Nanobody variants against a TetR family regulator

The target is a TetR family transcriptional regulator from Oceanospirillaceae: MNNNNDSRPAPDGKAELKYRGRRTSREKSEQRRRQILEATMRIIVRDGVRGVRHRAVAAEAEVPLAATTYYFKDIHELIADAFTLYTEWALAYVQKFASEFRDTARDIRGYDMTDPRQQLEAIERLVTSLSGFSRGKLAEDTRMLISEQAFRYEVFVEDRVRRLALMHRKALTEAVREITMLMGSQMVEEDTAIVMAILHSVEYQLLLDEGDSDAPERILRRYLSMLLPMLVQPEL

The starting nanobody, numbered sequentially along its chain: EVQLVESGGGLVQPGRSLTLSCAASGFDSSKYPMGWYRQAPGKQRELVAAIYNDGAYNADSVKGRFTISRDNAKNSIYLQMNSLRPEDTALYYCAAMQFRAFKWYWGQGTQVTVSS

Predicted complex (target, then binder):
């Protein structure tokens, strides 16, 4: 494979000249394979996993039927590889929010938790941060909630997908654990599991009502407020 | 109209460093997750690093050695690759993801070769 290694920032006619001919067979194969996977994800969101069939995928990807069967003889493999592609990018989303959760927790550690106004501000910041994670999955640039519902029941299909799902879950769980520790939980693992369960529940509700309510914020505020007295109690 | 143009690949000796750049045009890259994939001969394409706002992901194989970063003023992302090994030899692709459309935008790739 030939490589044009030029540091110029603007579109480069020289790079175009290096690729004047057709791409290599491998490069063309990879592009077509990606188109098929992207089309598969669109079908899963629109029609569910059961809508994934070679003819439907070929039509959606605008490729010949023969291309879909050439790259993916087993429809199960196609679904697993589509979820793998999606899951790799979903990890970036989780890491974005894990970073934001850590930053929020760090800022709140500087609060005077004996001051009721600072207590309330801490709760509202945590509510906003946690609900923002779930609402961001519904936002205009993401179909993550629908994909994740389909994904939840397909993780057994491929070890790569399962491993990525475990990393995804672990990263988010650790970030939530830091919040429950900050709140002074004496049962950190259980409170972390409860917050995680709340997030999963409100995500389903966001899908059903299309984000048209403040139920996520009300539920999170209720639970976090129940933990708040533990933050002001004497360590003795 | 969306374009991703990679640069900075080349031939380097093991243990050396290299910085890849990806210039985006046709969209505001600060609003989308972006990342680097690589594909070595005979291997599947793999995600190496991704960045979304301030959050970054790095594959286990490159943790501690590779760092992804973003410069919103230049509409660009970078991959700092330190302590390069022969197994890092691959074609490196810049990518951006539009979740709503399930559309990935890909660059043409830049070759990195780590050899004595």
């Amino acid at each position: 494979m030939n490589n044009n290694n030029d540091s110029r920032p603007a579109p480069d006619g020289k790079a175009e000249l290096k690729y004047r001919g057709r791409r290599t067979s491998r490069e063309k194969s990879e592009q077509r394979r990606r188109q098929i996977l992207e089309a598969t994800m669109r079908i899963i969101v629109r029609d569910g996993v059961r809508g994934v069939r070679h003819r439907a995928v070929a039509a959606e990807a605008e490729v010949p039927l023969a291309a879909t069967t050439y790259y993916f003889k087993d429809i199960h493999e196609l679904i697993a590889d589509a979820f793998t592609l999606y899951t790799e990018w979903a990890l970036a989303y989780v890491q974005k929010f894990a970073s934001e959760f850590r930053d929020t927790a760090r800022d709140i550690r500087g609060y005077d938790m004996t001051d009721p106004r600072q207590q309330l501000e801490a709760i509202e910041r945590l509510v906003t941060s946690l609900s923002g994670f779930s609402r961001g999955k519904l936002a205009e640039d993401t179909r993550m909630l629908i994909s994740e519902q389909a994904f939840r029941y397909e993780v057994f299909v491929e070890d790569r997908v399962r491993r990525l799902a475990l990393m995804h879950r672990k990263a988010l769980t650790e970030a939530v654990r830091e919040i429950t520790m900050l709140m002074g939980s004496q049962m950190v693992e259980e409170d972390t599991a409860i917050v995680m369960a709340i997030l999963h529940s409100v995500e389903y509700q966001l899908l059903l009502d299309e984000g048209d309510s403040d139920a996520p914020e009300r539920i999170l505020r209720r639970y976090l407020s129940m933990l708040l007295p533990m933050l002001v109690q004497p360590e003795l | 109209e969306v374009q991703l143009v990679e640069s900075g690949g080349g031939l380097v000796q093991p243990g050396r460093s290299l910085t890849l750049s990806c210039a985006a045009s046709g969209f505001d890259s600060s609003k989308y997750p972006m990342g680097w994939y690589r594909q070595a001969p005979g291997k599947q394409r793999e995600l190496v690093a991704a960045i979304y706002n301030d959050g970054a992901y790095n594959a286990d194989s490159v943790k501690g050695r590779f760092t992804i970063s973003r410069d919103n003023a230049k509409n660009s992302i970078y991959l700092q690759m330190n302590s390069l090994r022969p197994e890092d030899t691959a074609l490196y692709y810049c990518a951006a993801m539009q979740f709503r459309a399930f559309k990935w935008y890909w660059g043409q790739g830049t070759q990195v070769t780590v050899s004595s």

Every complex described here is a computed model, and every binding outcome is a prediction drawn from it, not a measurement.

Trial 1. Problem: Binder W104, in CDR3, rests against target E38, L85 and W89. What does W104E do? Solution: The variant is predicted to bind more tightly and becomes the parent, the design that later trials build on. The pose shifts, and E104 forms a salt bridge with target R34 and hydrogen bonds with W89 and, through its backbone, E38. Binder K103 also pairs with E38. These polar links probably outweigh the cost of placing two glutamates close together.

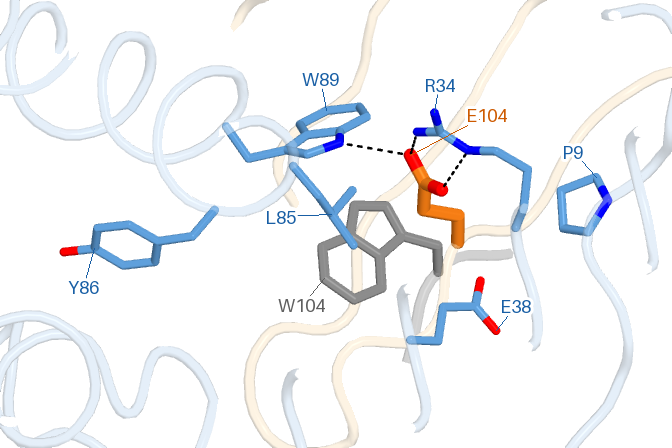
W104E with target R34, E38, L85 and W89, showing the old side chain in gray, the new one in orange and target residues in blue. Dashes in these pictures mark polar contacts in a single prediction; the text follows the consensus of the predictions, so the two can differ.

Trial 2. Problem: Binder Y57, in CDR2, lies against target L91, while Y105, in CDR3, has no steady partner. How does Y57E/Y105D fare? Solution: It comes out far behind in the prediction, and no reliable pose emerges. Lost aromatic packing or added charge near acidic target residues could be responsible, but the two changes cannot be separated.

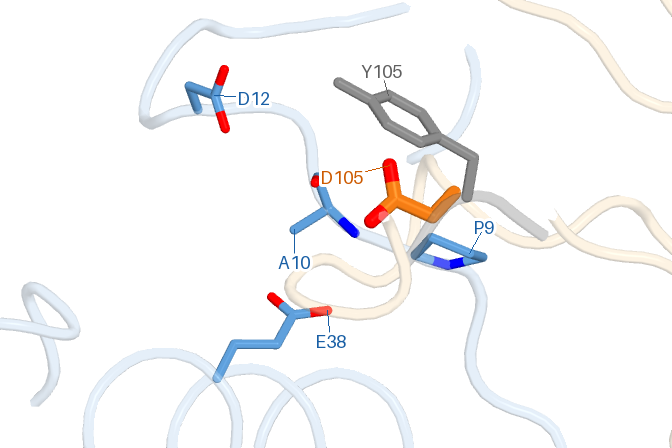
Y105D laid onto the parent's pose, with target P9, A10, D12 and E38.

Trial 3. Problem: Binder G35, in CDR1, only grazes target W89. What follows from G35L? Solution: The modelled interaction gets much weaker. The binder cannot be placed with confidence, perhaps because there is no room for leucine beside the tryptophan.

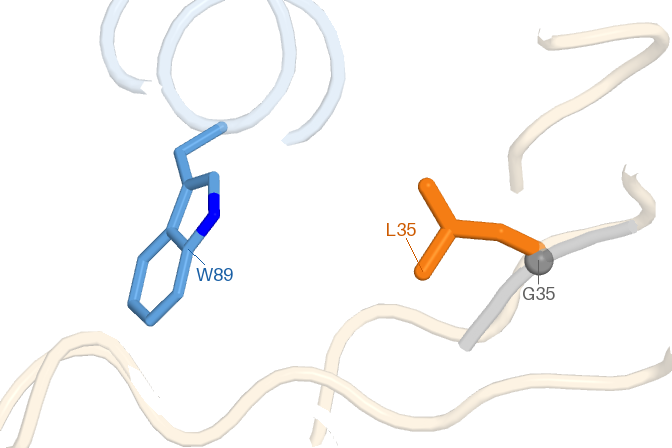
G35L beside target W89.

Trial 4. Problem: Binder M97, in CDR3, contacts target L85 and W89. How does M97F compare? Solution: It is strongly disfavored by the calculation, so methionine stays. There is no dependable pose to inspect, but a rigid ring may fit this parent's surroundings less easily than a flexible chain.

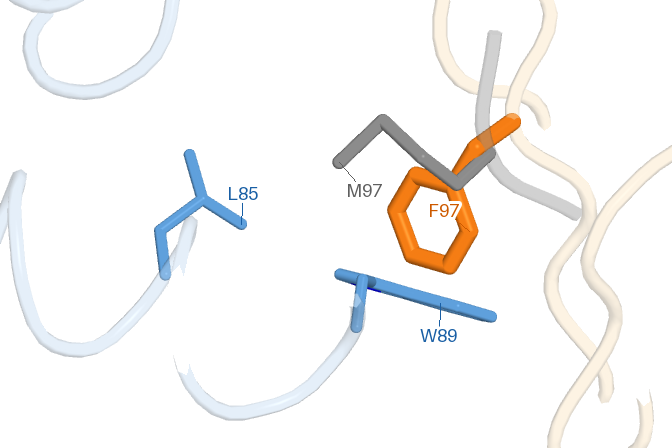
M97F laid onto the parent's pose, with target L85 and W89.

Trial 5. Problem: Binder G55, in CDR2, brushes target A92, Q95 and K96. What is the effect of G55D? Solution: The change is predicted to be severely damaging and leaves the pose uncertain. Although aspartate could in principle pair with target K96, the loop may need glycine's small size or backbone freedom.

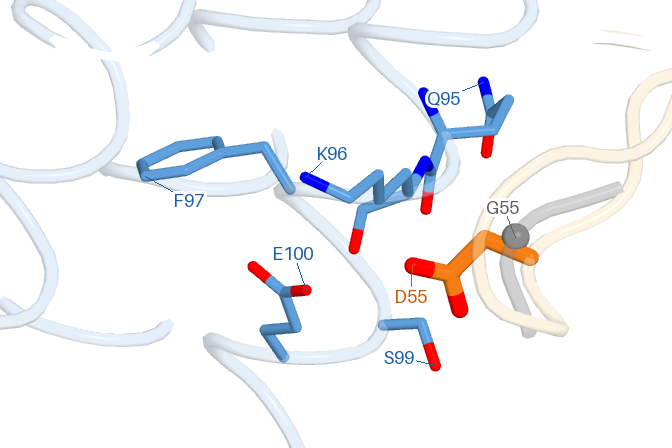
G55D laid onto the parent's pose, with target Q95, K96, S99 and E100.

Trial 6. Problem: In the binder's CDR2, N53 leans on target K96 and A56 just reaches target Q95. Where does N53G/A56G land? Solution: It comes out ahead in the prediction, and both changes are kept. The glycines hardly touch the target, but the pose shifts, and binder Y57 gains contact with target A92 and a hydrogen bond to the backbone of target E88. A more flexible loop may let Y57 settle better, though neither change can be credited alone.

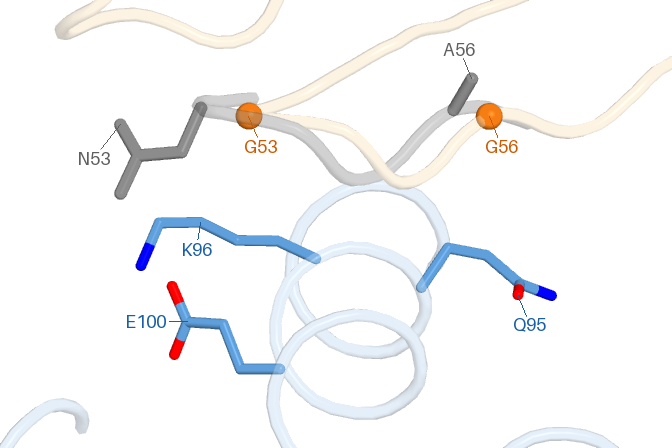
N53G/A56G with target Q95, K96 and E100.

Trial 7. Problem: Binder G35 still skims target W89. What does G35L do in the new parent? Solution: Once more, the variant is predicted to bind far more weakly, with no trustworthy pose. The same result with two versions of CDR2 suggests a local shortage of space.

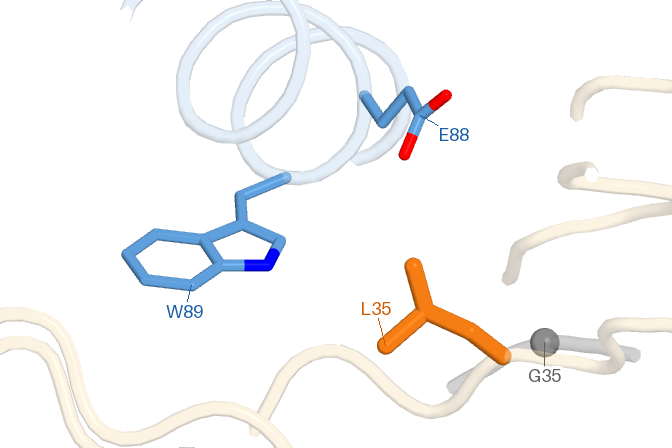
G35L with target E88 and W89.

Trial 8. Problem: Binder P33, in CDR1, sits against target W89. What happens with P33A? Solution: The modelled interaction gets weaker. Alanine still meets W89, and binder L47 and A50 join it, but in the shifted pose binder Y57 loses its hydrogen bond to target E88 and its contact with Q95. Proline's rigid ring may help set the angle at which the binder docks.

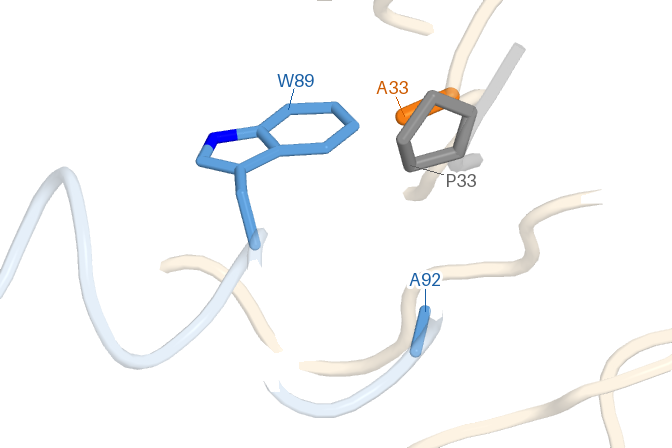
P33A with target W89 and A92.

Trial 9. Problem: Binder M34, also in CDR1, makes marginal contact with target W89. How does M34V fare? Solution: It is predicted to be tolerated, with no clear gain, and the parent stays. Valine touches W89 just as lightly, and binder D54 moves away from the like charge of target D103. This side chain probably faces mainly into the nanobody's core.

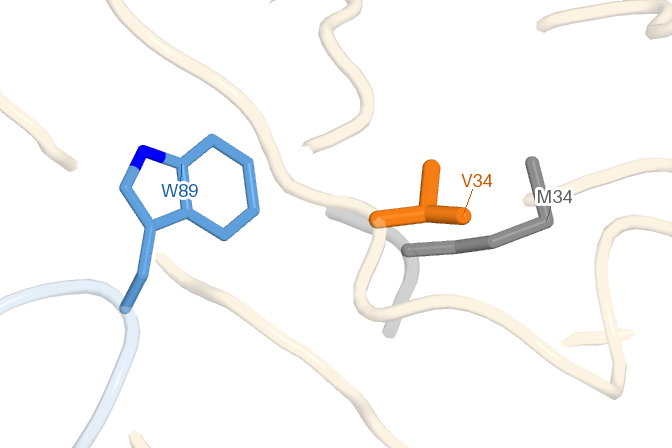
M34V beside target W89.

Trial 10. Problem: Binder Y52, in CDR2, lies across target A92, Y93 and K96. What does Y52R bring? Solution: It falls far behind in the prediction, and no convincing pose is found. Arginine likely sacrifices the ring's packing while bringing positive charge toward target K96.

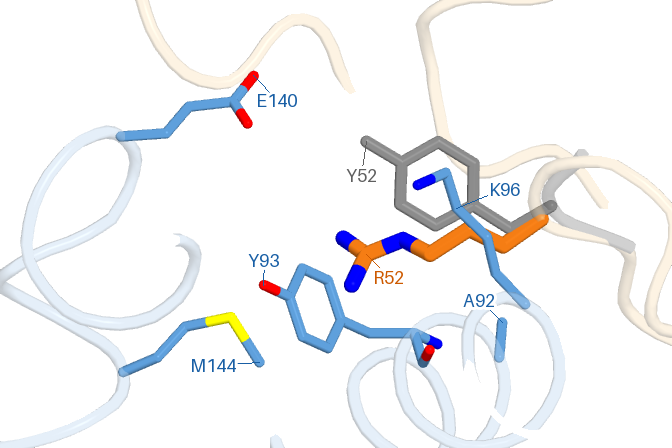
Y52R laid onto the parent's pose, with target A92, Y93, K96 and E140.

Trial 11. Problem: Binder G53 scarcely reaches target K96, while E104 pairs with target R34, hydrogen bonds to W89 and E38, and contacts L85. How does G53Q/E104Q compare? Solution: The pair is disfavored by the calculation. Q53 rests on K96, and Q104 adds a side-chain hydrogen bond to E38 but loses the salt bridge and the bond to W89. The cost could come from those losses, from a less flexible CDR2, or from both.

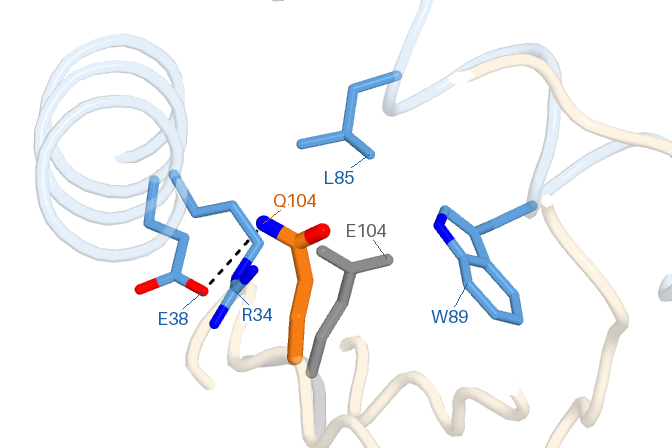
E104Q with target R34, E38, L85 and W89.

Trial 12. Problem: The parent retains E104, in contact with target R34, E38, L85 and W89. What about E104S alone? Solution: The change is predicted to be advantageous and is carried forward. Serine gives up the salt bridge but hydrogen bonds to target E38 through both side chain and backbone. As the pose shifts, binder framework residues Y37, Q39 and Y93 gain contacts with target E88, T24 and E27, respectively. A small, neutral side chain probably relieves both crowding and repulsion near E38.

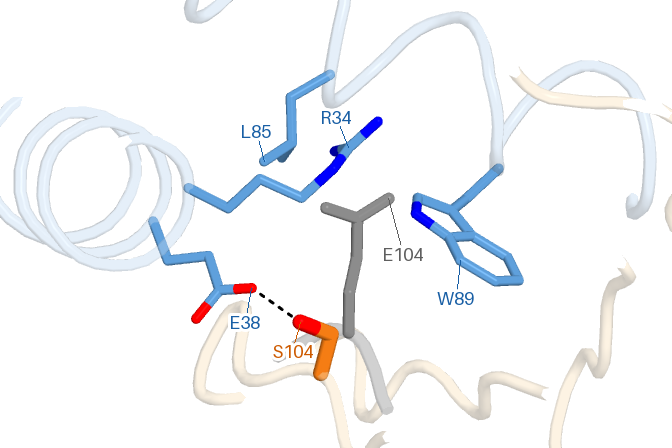
E104S with target R34, E38, L85 and W89.

Trial 13. Problem: Binder M97 now lies against target W89 alone. What does M97F do here? Solution: This time the modelled interaction gets stronger, and the variant becomes the parent. F97 reaches both target L85 and W89, and binder F99 gains contact with target A90. The smaller residue at binder position 104 may have freed room for the ring, although CDR2 has also changed since trial 4. A change's effect can reverse with its surroundings.

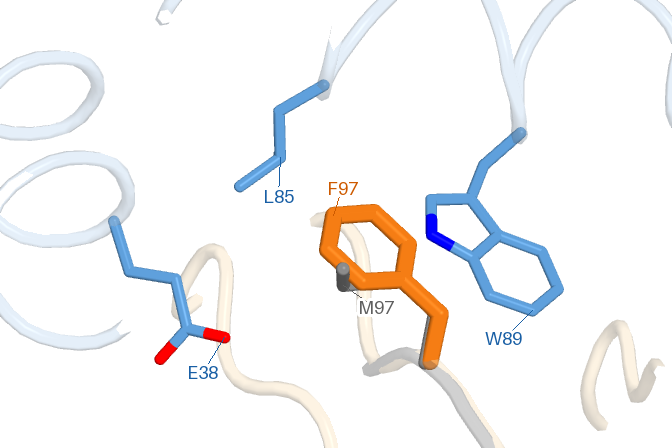
M97F with target E38, L85 and W89.

Trial 14. Problem: Binder A101, in CDR3, hydrogen bonds to target R42 through its backbone. What follows from A101Y? Solution: Predicted binding is about the same, and alanine stays. The backbone bond survives, as it needs no particular side chain. The pose shifts, and binder R100 trades a hydrogen bond with target E140 for one with R143, among other exchanges that appear to cancel.

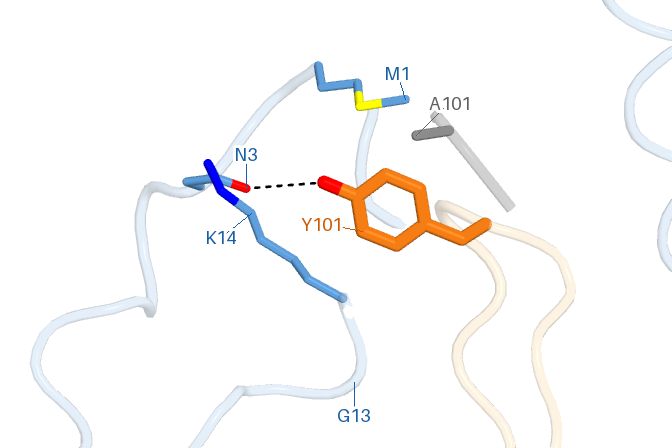
A101Y with target M1, N3, G13 and K14.

Trial 15. Problem: Binder G53 remains in light contact with target K96. Where does G53R land? Solution: It is predicted to bind much more weakly and is dropped. Arginine presses against K96, bringing two positive charges together. In the shifted pose, binder Y57 loses its links to target E88 and A92, and binder Y93 loses its hydrogen bond to target E27. Repulsion and bulk plausibly push CDR2 out of place.

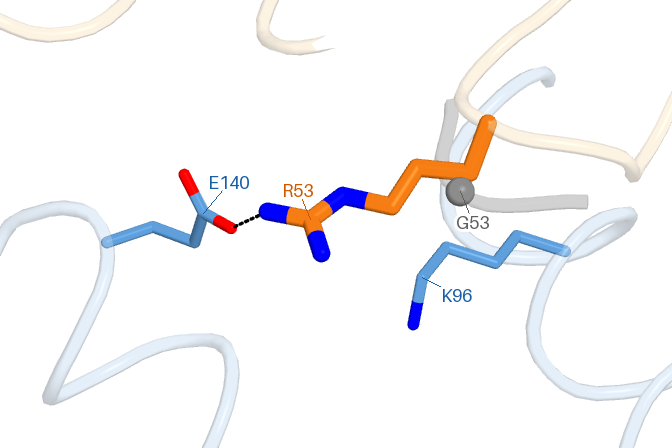
G53R with target K96 and E140.

The best design is that of trial 13. It carries N53G/A56G/M97F/W104S and is predicted to bind far more tightly than the start: EVQLVESGGGLVQPGRSLTLSCAASGFDSSKYPMGWYRQAPGKQRELVAAIYGDGGYNADSVKGRFTISRDNAKNSIYLQMNSLRPEDTALYYCAAFQFRAFKSYWGQGTQVTVSS

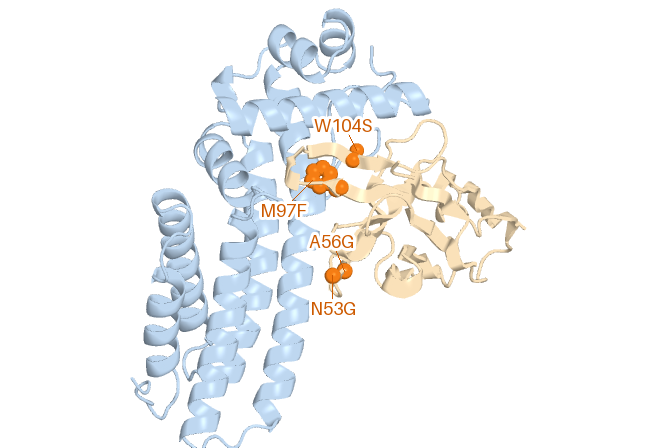
The whole final complex, with the target in pale blue, the binder in pale orange and the side chains that differ from the start as orange spheres.

What, then, does this target want from a binder? The predictions favor a close hydrophobic fit around target W89, supplied by binder P33, Y37, A95, F97 and F99. Binder Y52 and Y57 extend the aromatic cover around target A92, while binder F102 lies against target M41, R42 and V45. Binder R45 and R100 add salt bridges to target E27 and E140.

At binder position 104, the predictions prefer a small, neutral hydrogen-bonding partner for target E38, and they favor phenylalanine at 97 only in the parent that has this serine and the altered CDR2. They also favor glycines at binder positions 35 and 55, and at 53 and 56 as a pair, while 34 and 101 tolerate the changes tried. They argue against bulk at 35, loss of the proline at 33, and charged replacements at 52, 53 or 55, near target K96.